A surface made largely of exposed strands and loops poses an awkward chemical problem: a partner must cover its scattered prolines and aromatic rings while accommodating the polar groups between them. The HTH LytTR-type domain-containing protein from Paenibacillus presented such a surface to a 78-residue minibinder. All structures and outcomes described here were computed, and none came from experiment.

Target sequence: MPMPVFDENNEVVEMDTDEIFCIFKDETRRIVVQTESGNYYFPSTIEQIQAIMGKYGFYQIDKNHVINVKQVKAFKRGEVFIDGVHYYVAARRQKGLMDILRRSRNTNV

Starting binder: NEERDEEEDILRRQAKIMLRVMVRRQGGDEELEELLEEVLDVVDFDDLLILFFRLMELGPPDFREIMREFLEEKRRRQ

Predicted starting complex, target first:
């Protein structure tokens, strides 16, 4: 799905949600849309992202991060790996993520 | 609190910029741009983001109807 985002020059560009690794609230309280090509920004709260992005295959792994399940390469020992990056999954979120990954992997294998 | 209010004001301005770009990409529809400005004058931040995602999901053919529904709803609540 096409999603408009701000680039580093505050210009609006389109991002395919399938290309997103993670959407998260950083230490400056901005919402970062993290991709292989770099970081982009979305003008919302993290709660708004959490409420909306689930229907597009995203999963909340802690209070400030939502990951794209389609991009997950591995999940082990409480960590999710997406290409060259990894994210720690809050303990209470790990079981739900494992269940989702098992379902999606079974349909693809 | 004062920091939260300033942060929300920044996000609100940025979301409005993004919505204006989305509508302007439809090209040559001055009536639609004017309708968007009417909507932006009356919606709060939560409604602004609901409008934004609804426009993304349904796409340009439905923009006018979606925006009129928002405007009508907000005027009813006054």
């Amino acid at each position: 799905m096409p999603m408009p985002v701000f680039d580093e020059n505050n210009e609006v560009v389109e991002m395919d949600t399938d290309e997103i690794f993670c959407i998260f609230k950083d230490e400056t309280r901005r919402i970062v849309v993290q991709t292989e090509s770099g970081n982009y920004y979305f003008p919302s709260t993290i709660e708004q992202i959490q409420a909306i992005m689930g229907k597009y295959g995203f999963y909340q792994i802690d209070k400030n991060h939502v990951i794209n399940v389609k991009q997950v390469k591995a999940f082990k020992r409480g960590e999710v790996f997406i290409d060259g990056v990894h994210y720690y999954v809050a303990a209470r979120r790990q079981k739900g993520l494992m269940d989702i990954l098992r379902r999606s992997r079974n349909t693809n294998v | 609190n004062e920091e939260r209010d300033e942060e929300e004001d920044i996000l609100r301005r940025q979301a409005k910029i993004m919505l204006r770009v989305m509508v302007r990409r439809q090209g040559g529809d001055e009536e639609l741009e004017e309708l968007l400005e009417e909507v932006l004058d009356v919606v709060d931040f939560d409604d602004l983001l609901i409008l934004f995602f609804r426009l993304m999901e349904l796409g340009p053919p439905d923009f006018r109807e979606i925006m009129r529904e928002f405007l009508e709803e907000k005027r009813r609540r006054q």

The binder engaged the target through its first and third helices. The first lay across target Pro4, Phe6, Val12 and Pro43, flanked by polar contacts. The third met target Phe42, the N-terminal residues and a helical stretch from Gln48 to Tyr56. Each mutant was made from, and compared with, the baseline, meaning the best design up to that point. Substitutions refer to binder positions.

The predicted change in binding for F53I was negligible. Binder Phe53, on the third helix, had rested against target Phe42 and Ile52, and isoleucine kept only the contact with Ile52. The meeting of the two aromatic rings was apparently dispensable. The baseline stayed as it was.

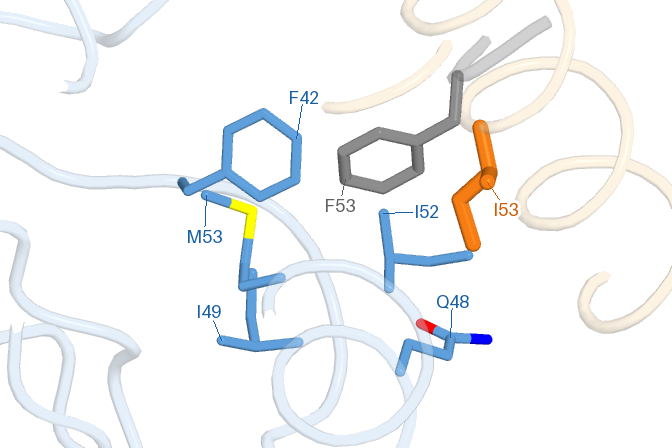
F53I near target Phe42 and Ile52, with the old side chain in gray, the new one in orange and target residues in blue. Only one of the repeated predictions is pictured each time, with dashes for its possible hydrogen bonds; some don't hold up in repeat predictions, and the text doesn't count them.

Carrying E7D/M56K, the binder was predicted to interact more weakly than the baseline, and the pair was dropped. Binder Glu7 had formed a salt bridge with target Arg29, while binder Met56 had lain against target Met1, Met3 and Pro4. The mutant could not be placed reliably, so its contacts were unknown. A shortened acid or a charge among nonpolar groups could each have been responsible.

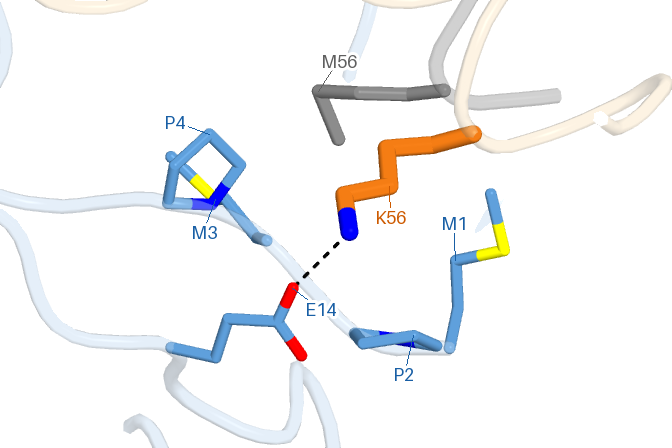
M56K with target Met1, Pro2, Met3 and Pro4.

With E57S, predicted binding persisted essentially unchanged, and so did the baseline. Binder Glu57 had paired with target Lys55 and hydrogen-bonded to target Tyr56. Serine preserved the hydrogen bond alone, suggesting that the salt bridge contributed little, as is common when water competes for both charges.

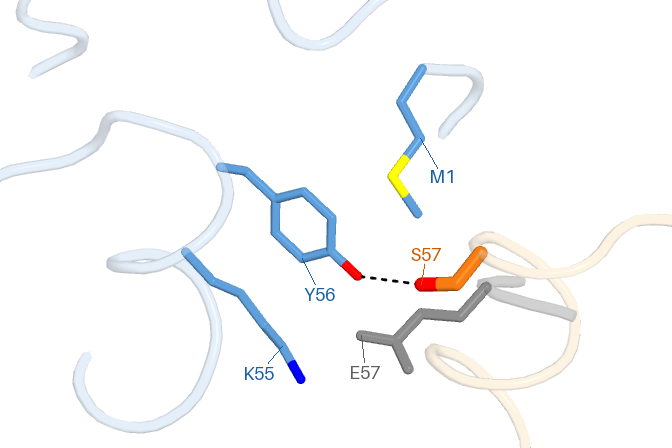
E57S with target Lys55 and Tyr56.

For F53R, the computed difference in binding was too small to displace the baseline. Arginine gave up the packing against target Phe42 and Ile52 and brought a positive charge close to target Lys55. Tolerance of both isoleucine and arginine implied an undemanding position, although the contacts did not explain why the like charges cost so little.

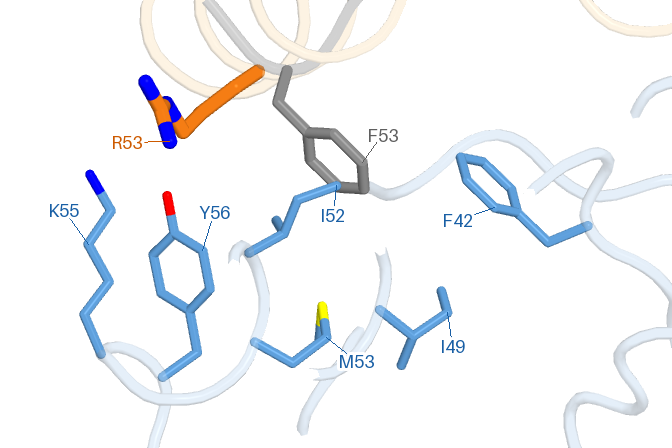
F53R with target Phe42, Ile52 and Lys55.

Bearing M18L, the binder formed a stronger predicted interaction and became the new baseline. Binder Met18 sat in the middle of the first helix, against target Pro4, Val5, Phe6, Phe42 and Pro43. Leucine retained all of these and added Val12, while binder Met56 gained contact with target Pro2. Branched and less flexible than methionine, leucine probably filled this nonpolar patch more snugly.

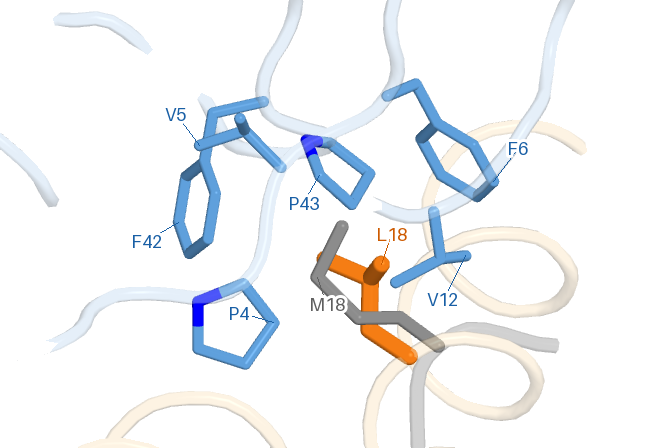
M18L among target Pro4, Val5, Phe6, Val12, Phe42 and Pro43.

With D46R, predicted binding deteriorated relative to the new baseline, and aspartate was kept. Binder Asp46, early in the third helix, had hydrogen-bonded to target Gln48, whereas arginine found no lasting partner. Binder Phe45 also lost its packing against target Gln48, and binder Phe53 a contact with target Met3. The short acid may have helped to seat this helix.

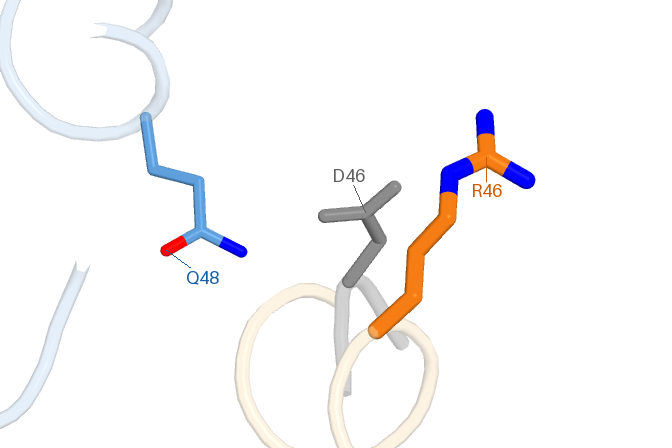
D46R beside target Gln48.

The predicted effect of F45Y was a decrease in binding, so it was not retained. In the baseline, binder Phe45 lay against target Ser44 and Gln48. Tyrosine exchanged that packing for a hydrogen bond to the backbone of target Pro43. Elsewhere, binder Phe53 left target Met3, and binder Arg25 gained a salt bridge with target Glu14. The new polar contacts apparently did not repay the lost packing.

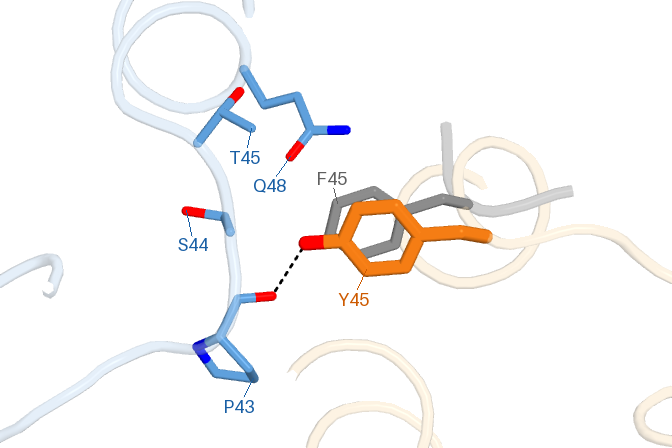
F45Y with target Pro43, Ser44 and Gln48.

Carrying L18V, the binder was expected to hold the target far more weakly than the baseline did. Valine still touched target Pro4, Phe6 and Pro43 but no longer reached Val5, Val12 or Phe42, and binder Arg25 lost its hydrogen bond to the backbone of target Val12. Nonpolar character evidently had to come with sufficient length, and leucine remained.

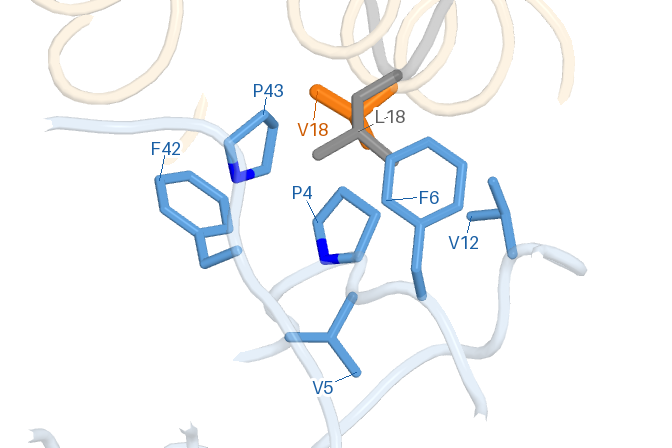
L18V among target Pro4, Val5, Phe6, Val12, Phe42 and Pro43.

For F45V/E57M, modelled binding declined, and neither substitution was kept. Valine only grazed target Gln48, where phenylalanine had covered both it and Ser44. Methionine replaced the polar contacts of binder Glu57 with packing against target Met1 and Tyr56. Binder Arg25 traded its backbone hydrogen bond for a salt bridge with target Glu14. Lost packing at binder position 45 echoed the tyrosine mutant, but the two substitutions could not be separated.

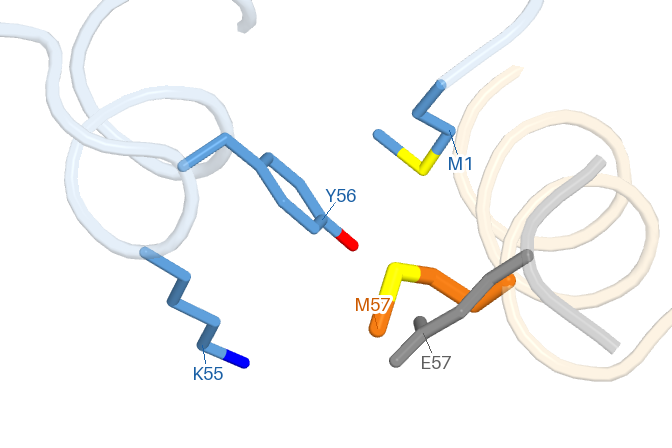
E57M with target Met1, Lys55 and Tyr56.

The computed change for E7A/I17E was a loss of binding, and the baseline stood. Both positions lay on the first helix, where Glu7 had paired with target Arg29 and Ile17 had rested on target Phe6. Neither replacement held a persistent contact, although binder Glu57 gained packing against target Tyr56. A carboxylate is a poor cover for an aromatic ring, but the missing salt bridge might also have mattered.

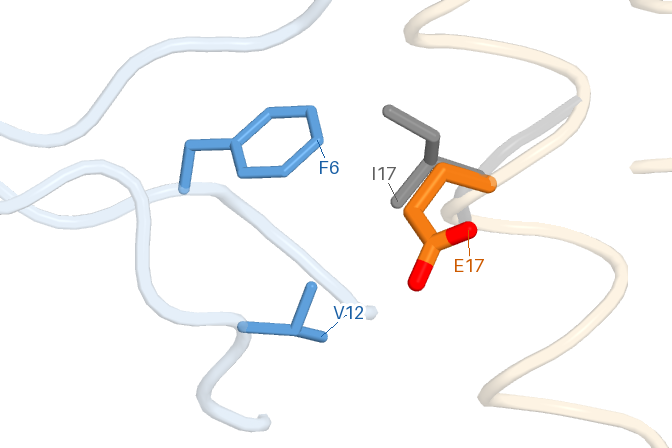
I17E near target Phe6 and Val12.

Bearing L11F, the binder made a much weaker predicted interaction, and the mutant was discarded. Binder Leu11 had fitted against Pro43 and Ser44 in a target loop, while phenylalanine touched only Pro43. Binder Arg25 gained the salt bridge with target Glu14, but binder Phe45 and Met56 lost packing against target Gln48 and Pro2, respectively. Such dispersed changes suggested that the bulkier ring shifted the binder on its site.

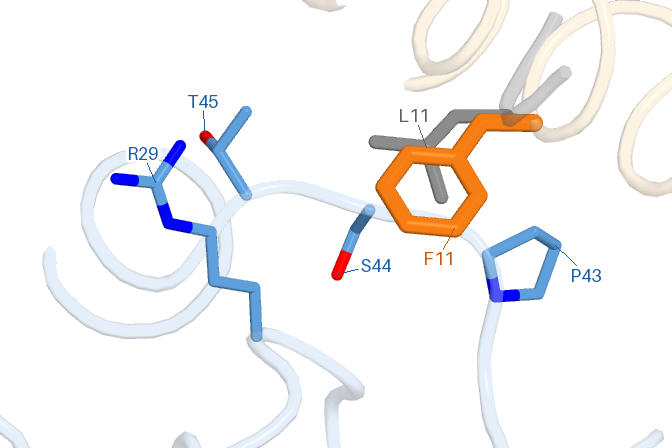
L11F with target Arg29, Pro43, Ser44 and Thr45.

With L18Q, predicted binding fell far below the baseline, and leucine again remained. No dependable arrangement of the complex emerged, so the new contacts could not be read. Glutamine has roughly the reach of leucine, but its amide would probably have been poorly satisfied among target Pro4, Phe6, Phe42 and their nonpolar neighbors.

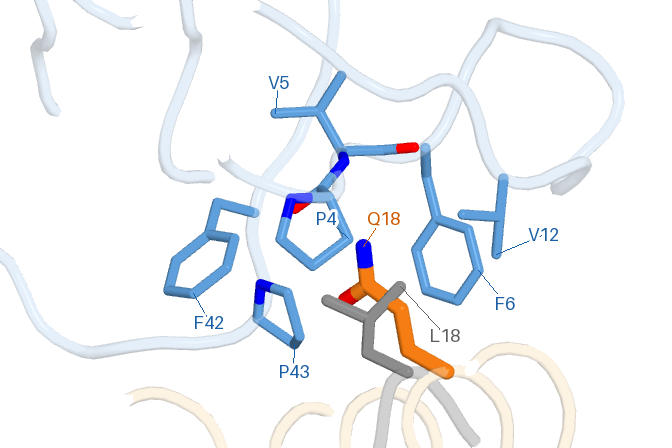
L18Q among target Pro4, Val5, Phe6, Val12, Phe42 and Pro43.

The predicted result of F45I was reduced binding, and it was set aside. Isoleucine maintained no contact in place of the ring's packing against target Ser44 and Gln48. Once more, binder Phe53 left target Met3 while binder Arg25 paired with target Glu14. Taken with tyrosine and valine, this suggested that binder position 45 suited a flat ring without a polar tip.

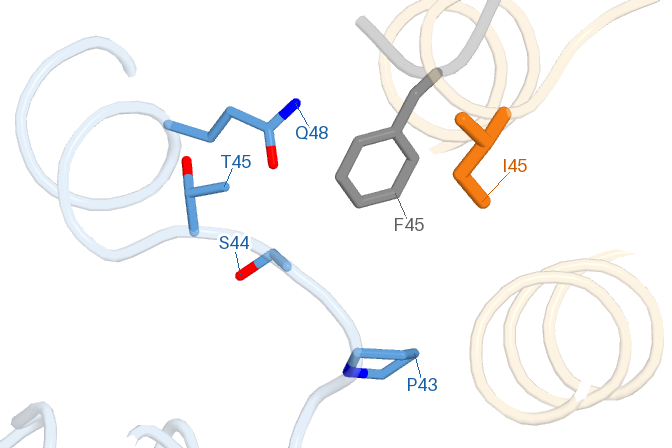
F45I with target Pro43, Ser44, Thr45 and Gln48.

Carrying F52W, the binder was predicted to bind far less strongly than the baseline, which was retained. Tryptophan touched target Pro4 and Phe42, just as binder Phe52 had. Along the same helix, however, Phe45 lost packing against target Gln48 and Phe53 against target Met3, while binder Met56 gained target Tyr56. The larger indole may have displaced the helix, though the contacts only partly explained so large a loss.

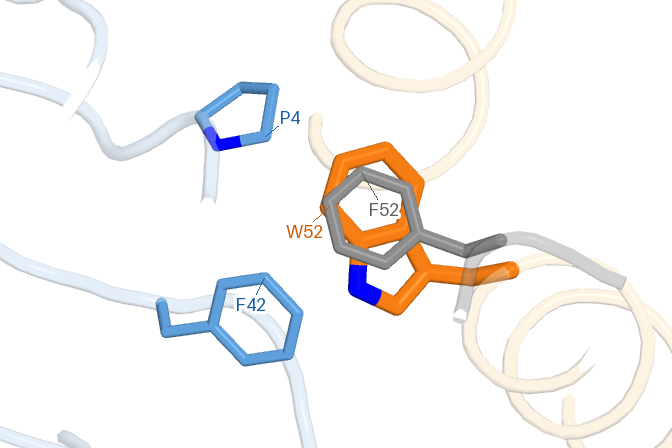
F52W against target Pro4 and Phe42.

For Q14K/R25K, predicted binding improved, and both substitutions entered the baseline. On the first helix, Lys14 preserved the packing of glutamine against target Phe6 and Pro43, and its tip could hydrogen-bond to target Asn10. Lys25 gave up the arginine's bond to the backbone of target Val12 and only brushed target Glu14. Binder Phe52 gained contact with target Met3. Lysine's hydrocarbon stem and charged end plausibly suited a mixed surface, but neither substitution could be credited alone.

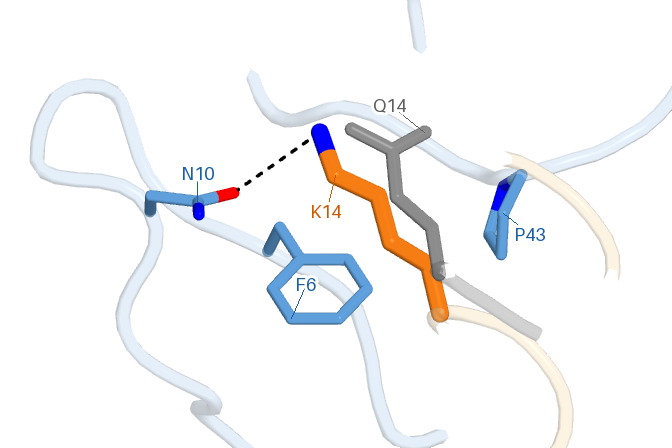
Q14K with target Phe6, Asn10 and Pro43.

The computed change for V21Y was an increase in binding, and this mutant became the baseline. Binder Val21, on the first helix, had touched only target Val12. Tyrosine spread across target Pro4, Val12 and Glu14 and hydrogen-bonded to Glu14. Binder Lys25, one turn away, now packed against that glutamate and formed a salt bridge with it. The ring appeared to extend the nonpolar interface while delivering its hydroxyl to the polar border.

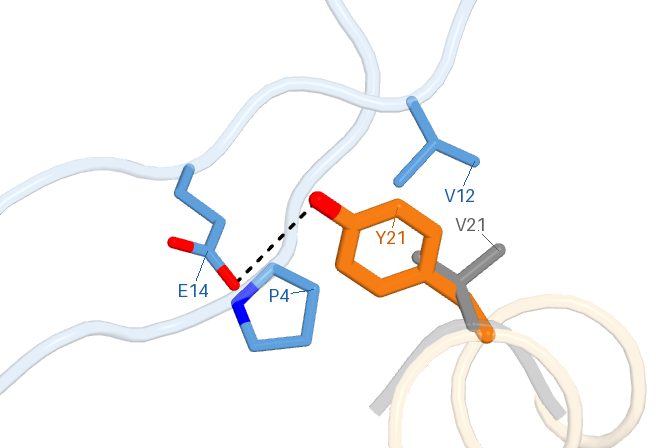
V21Y with target Pro4, Val12 and Glu14.

Bearing I50Q, the binder roughly matched the baseline in predicted strength and did not replace it. Binder Ile50, on the third helix, had scarcely reached target Ile52, and glutamine made no sustained contact. Binder Lys14 lost its hydrogen bond to target Asn10 and binder Met56 its contact with target Thr17, suggesting that these too were peripheral.

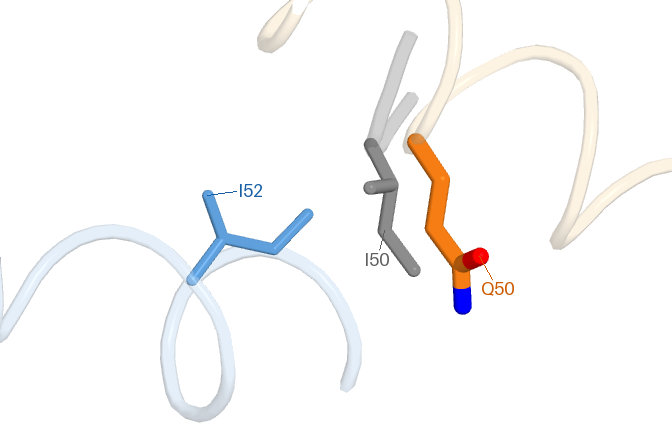
I50Q near target Ile52.

With E7F, modelled binding stayed about level, and glutamate was kept. The salt bridge to target Arg29 gave way to a glancing contact from the ring. That ion pair therefore seemed expendable. By inference, the earlier losses with E7D/M56K and E7A/I17E may have owed more to the binder substitutions at 56 and 17, although neither was tested alone.

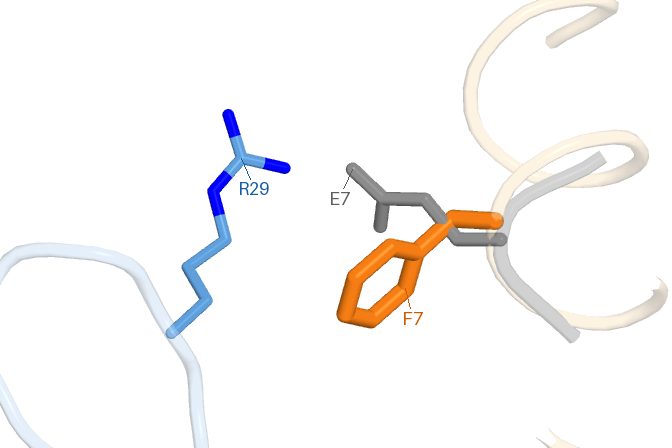
E7F beside target Arg29.

The predicted change for D46E/L49K was a large decrease in binding, and the pair was rejected. The longer acid lost the hydrogen bond to target Gln48. Binder Leu49 had packed against target Phe42, Ser44 and Gln48, of which lysine kept only Gln48. Binder Lys14, Leu18 and Phe52 also lost contacts with target Asn10, Val5 and Met3, respectively. Misplacing the acid and introducing charge near target Phe42 were both plausible causes.

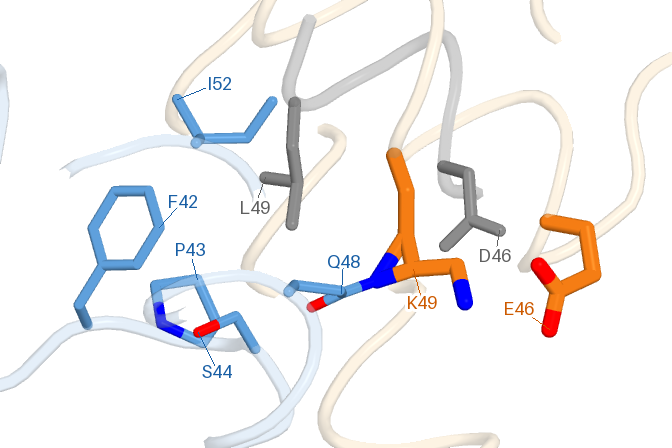
D46E/L49K with target Phe42, Ser44 and Gln48.

The best design overall carried Q14K/M18L/V21Y/R25K. It was predicted to bind far better than the starting binder, with a confidently modelled interface.

Final binder: NEERDEEEDILRRKAKILLRYMVRKQGGDEELEELLEEVLDVVDFDDLLILFFRLMELGPPDFREIMREFLEEKRRRQ

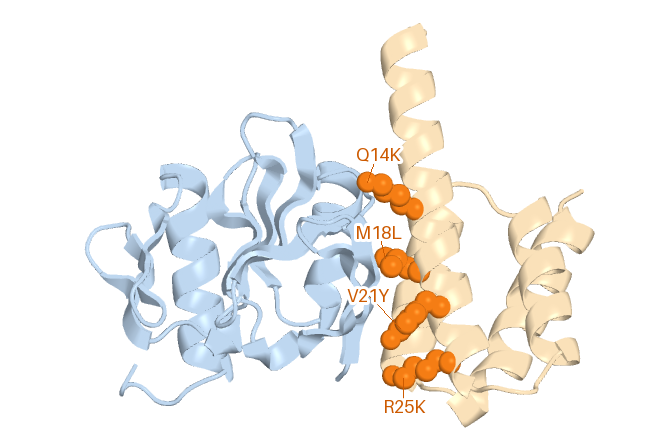
The whole final complex, with the target in pale blue, the binder in pale orange and side chains that differ from the start as orange spheres.

The predictions for this target favored a closely fitted nonpolar center. Binder position 18 was best served by leucine over target Pro4, Phe6 and Phe42, and shorter or polar replacements were heavily penalized. Binder Leu11 against the target's Pro43 loop and binder Phe52 against target Pro4 and Phe42 were both preferred to larger rings. Near target Gln48, the models favored phenylalanine at binder position 45 and aspartate at 46.

At the border, they favored side chains that combined packing with a polar tip: tyrosine at binder position 21, reaching target Glu14, and lysines at 14 and 25, supported only as a pair. Binder positions 7, 50, 53 and 57 tolerated some change, and the salt bridges to target Arg29 and Lys55 appeared optional. On the weaker evidence of double mutants, binder positions 17, 49 and 56 were best left nonpolar. Above all, the predictions argued against underfilling or crowding the center, and against giving up well-fitted packing there or at binder position 45 for a polar group.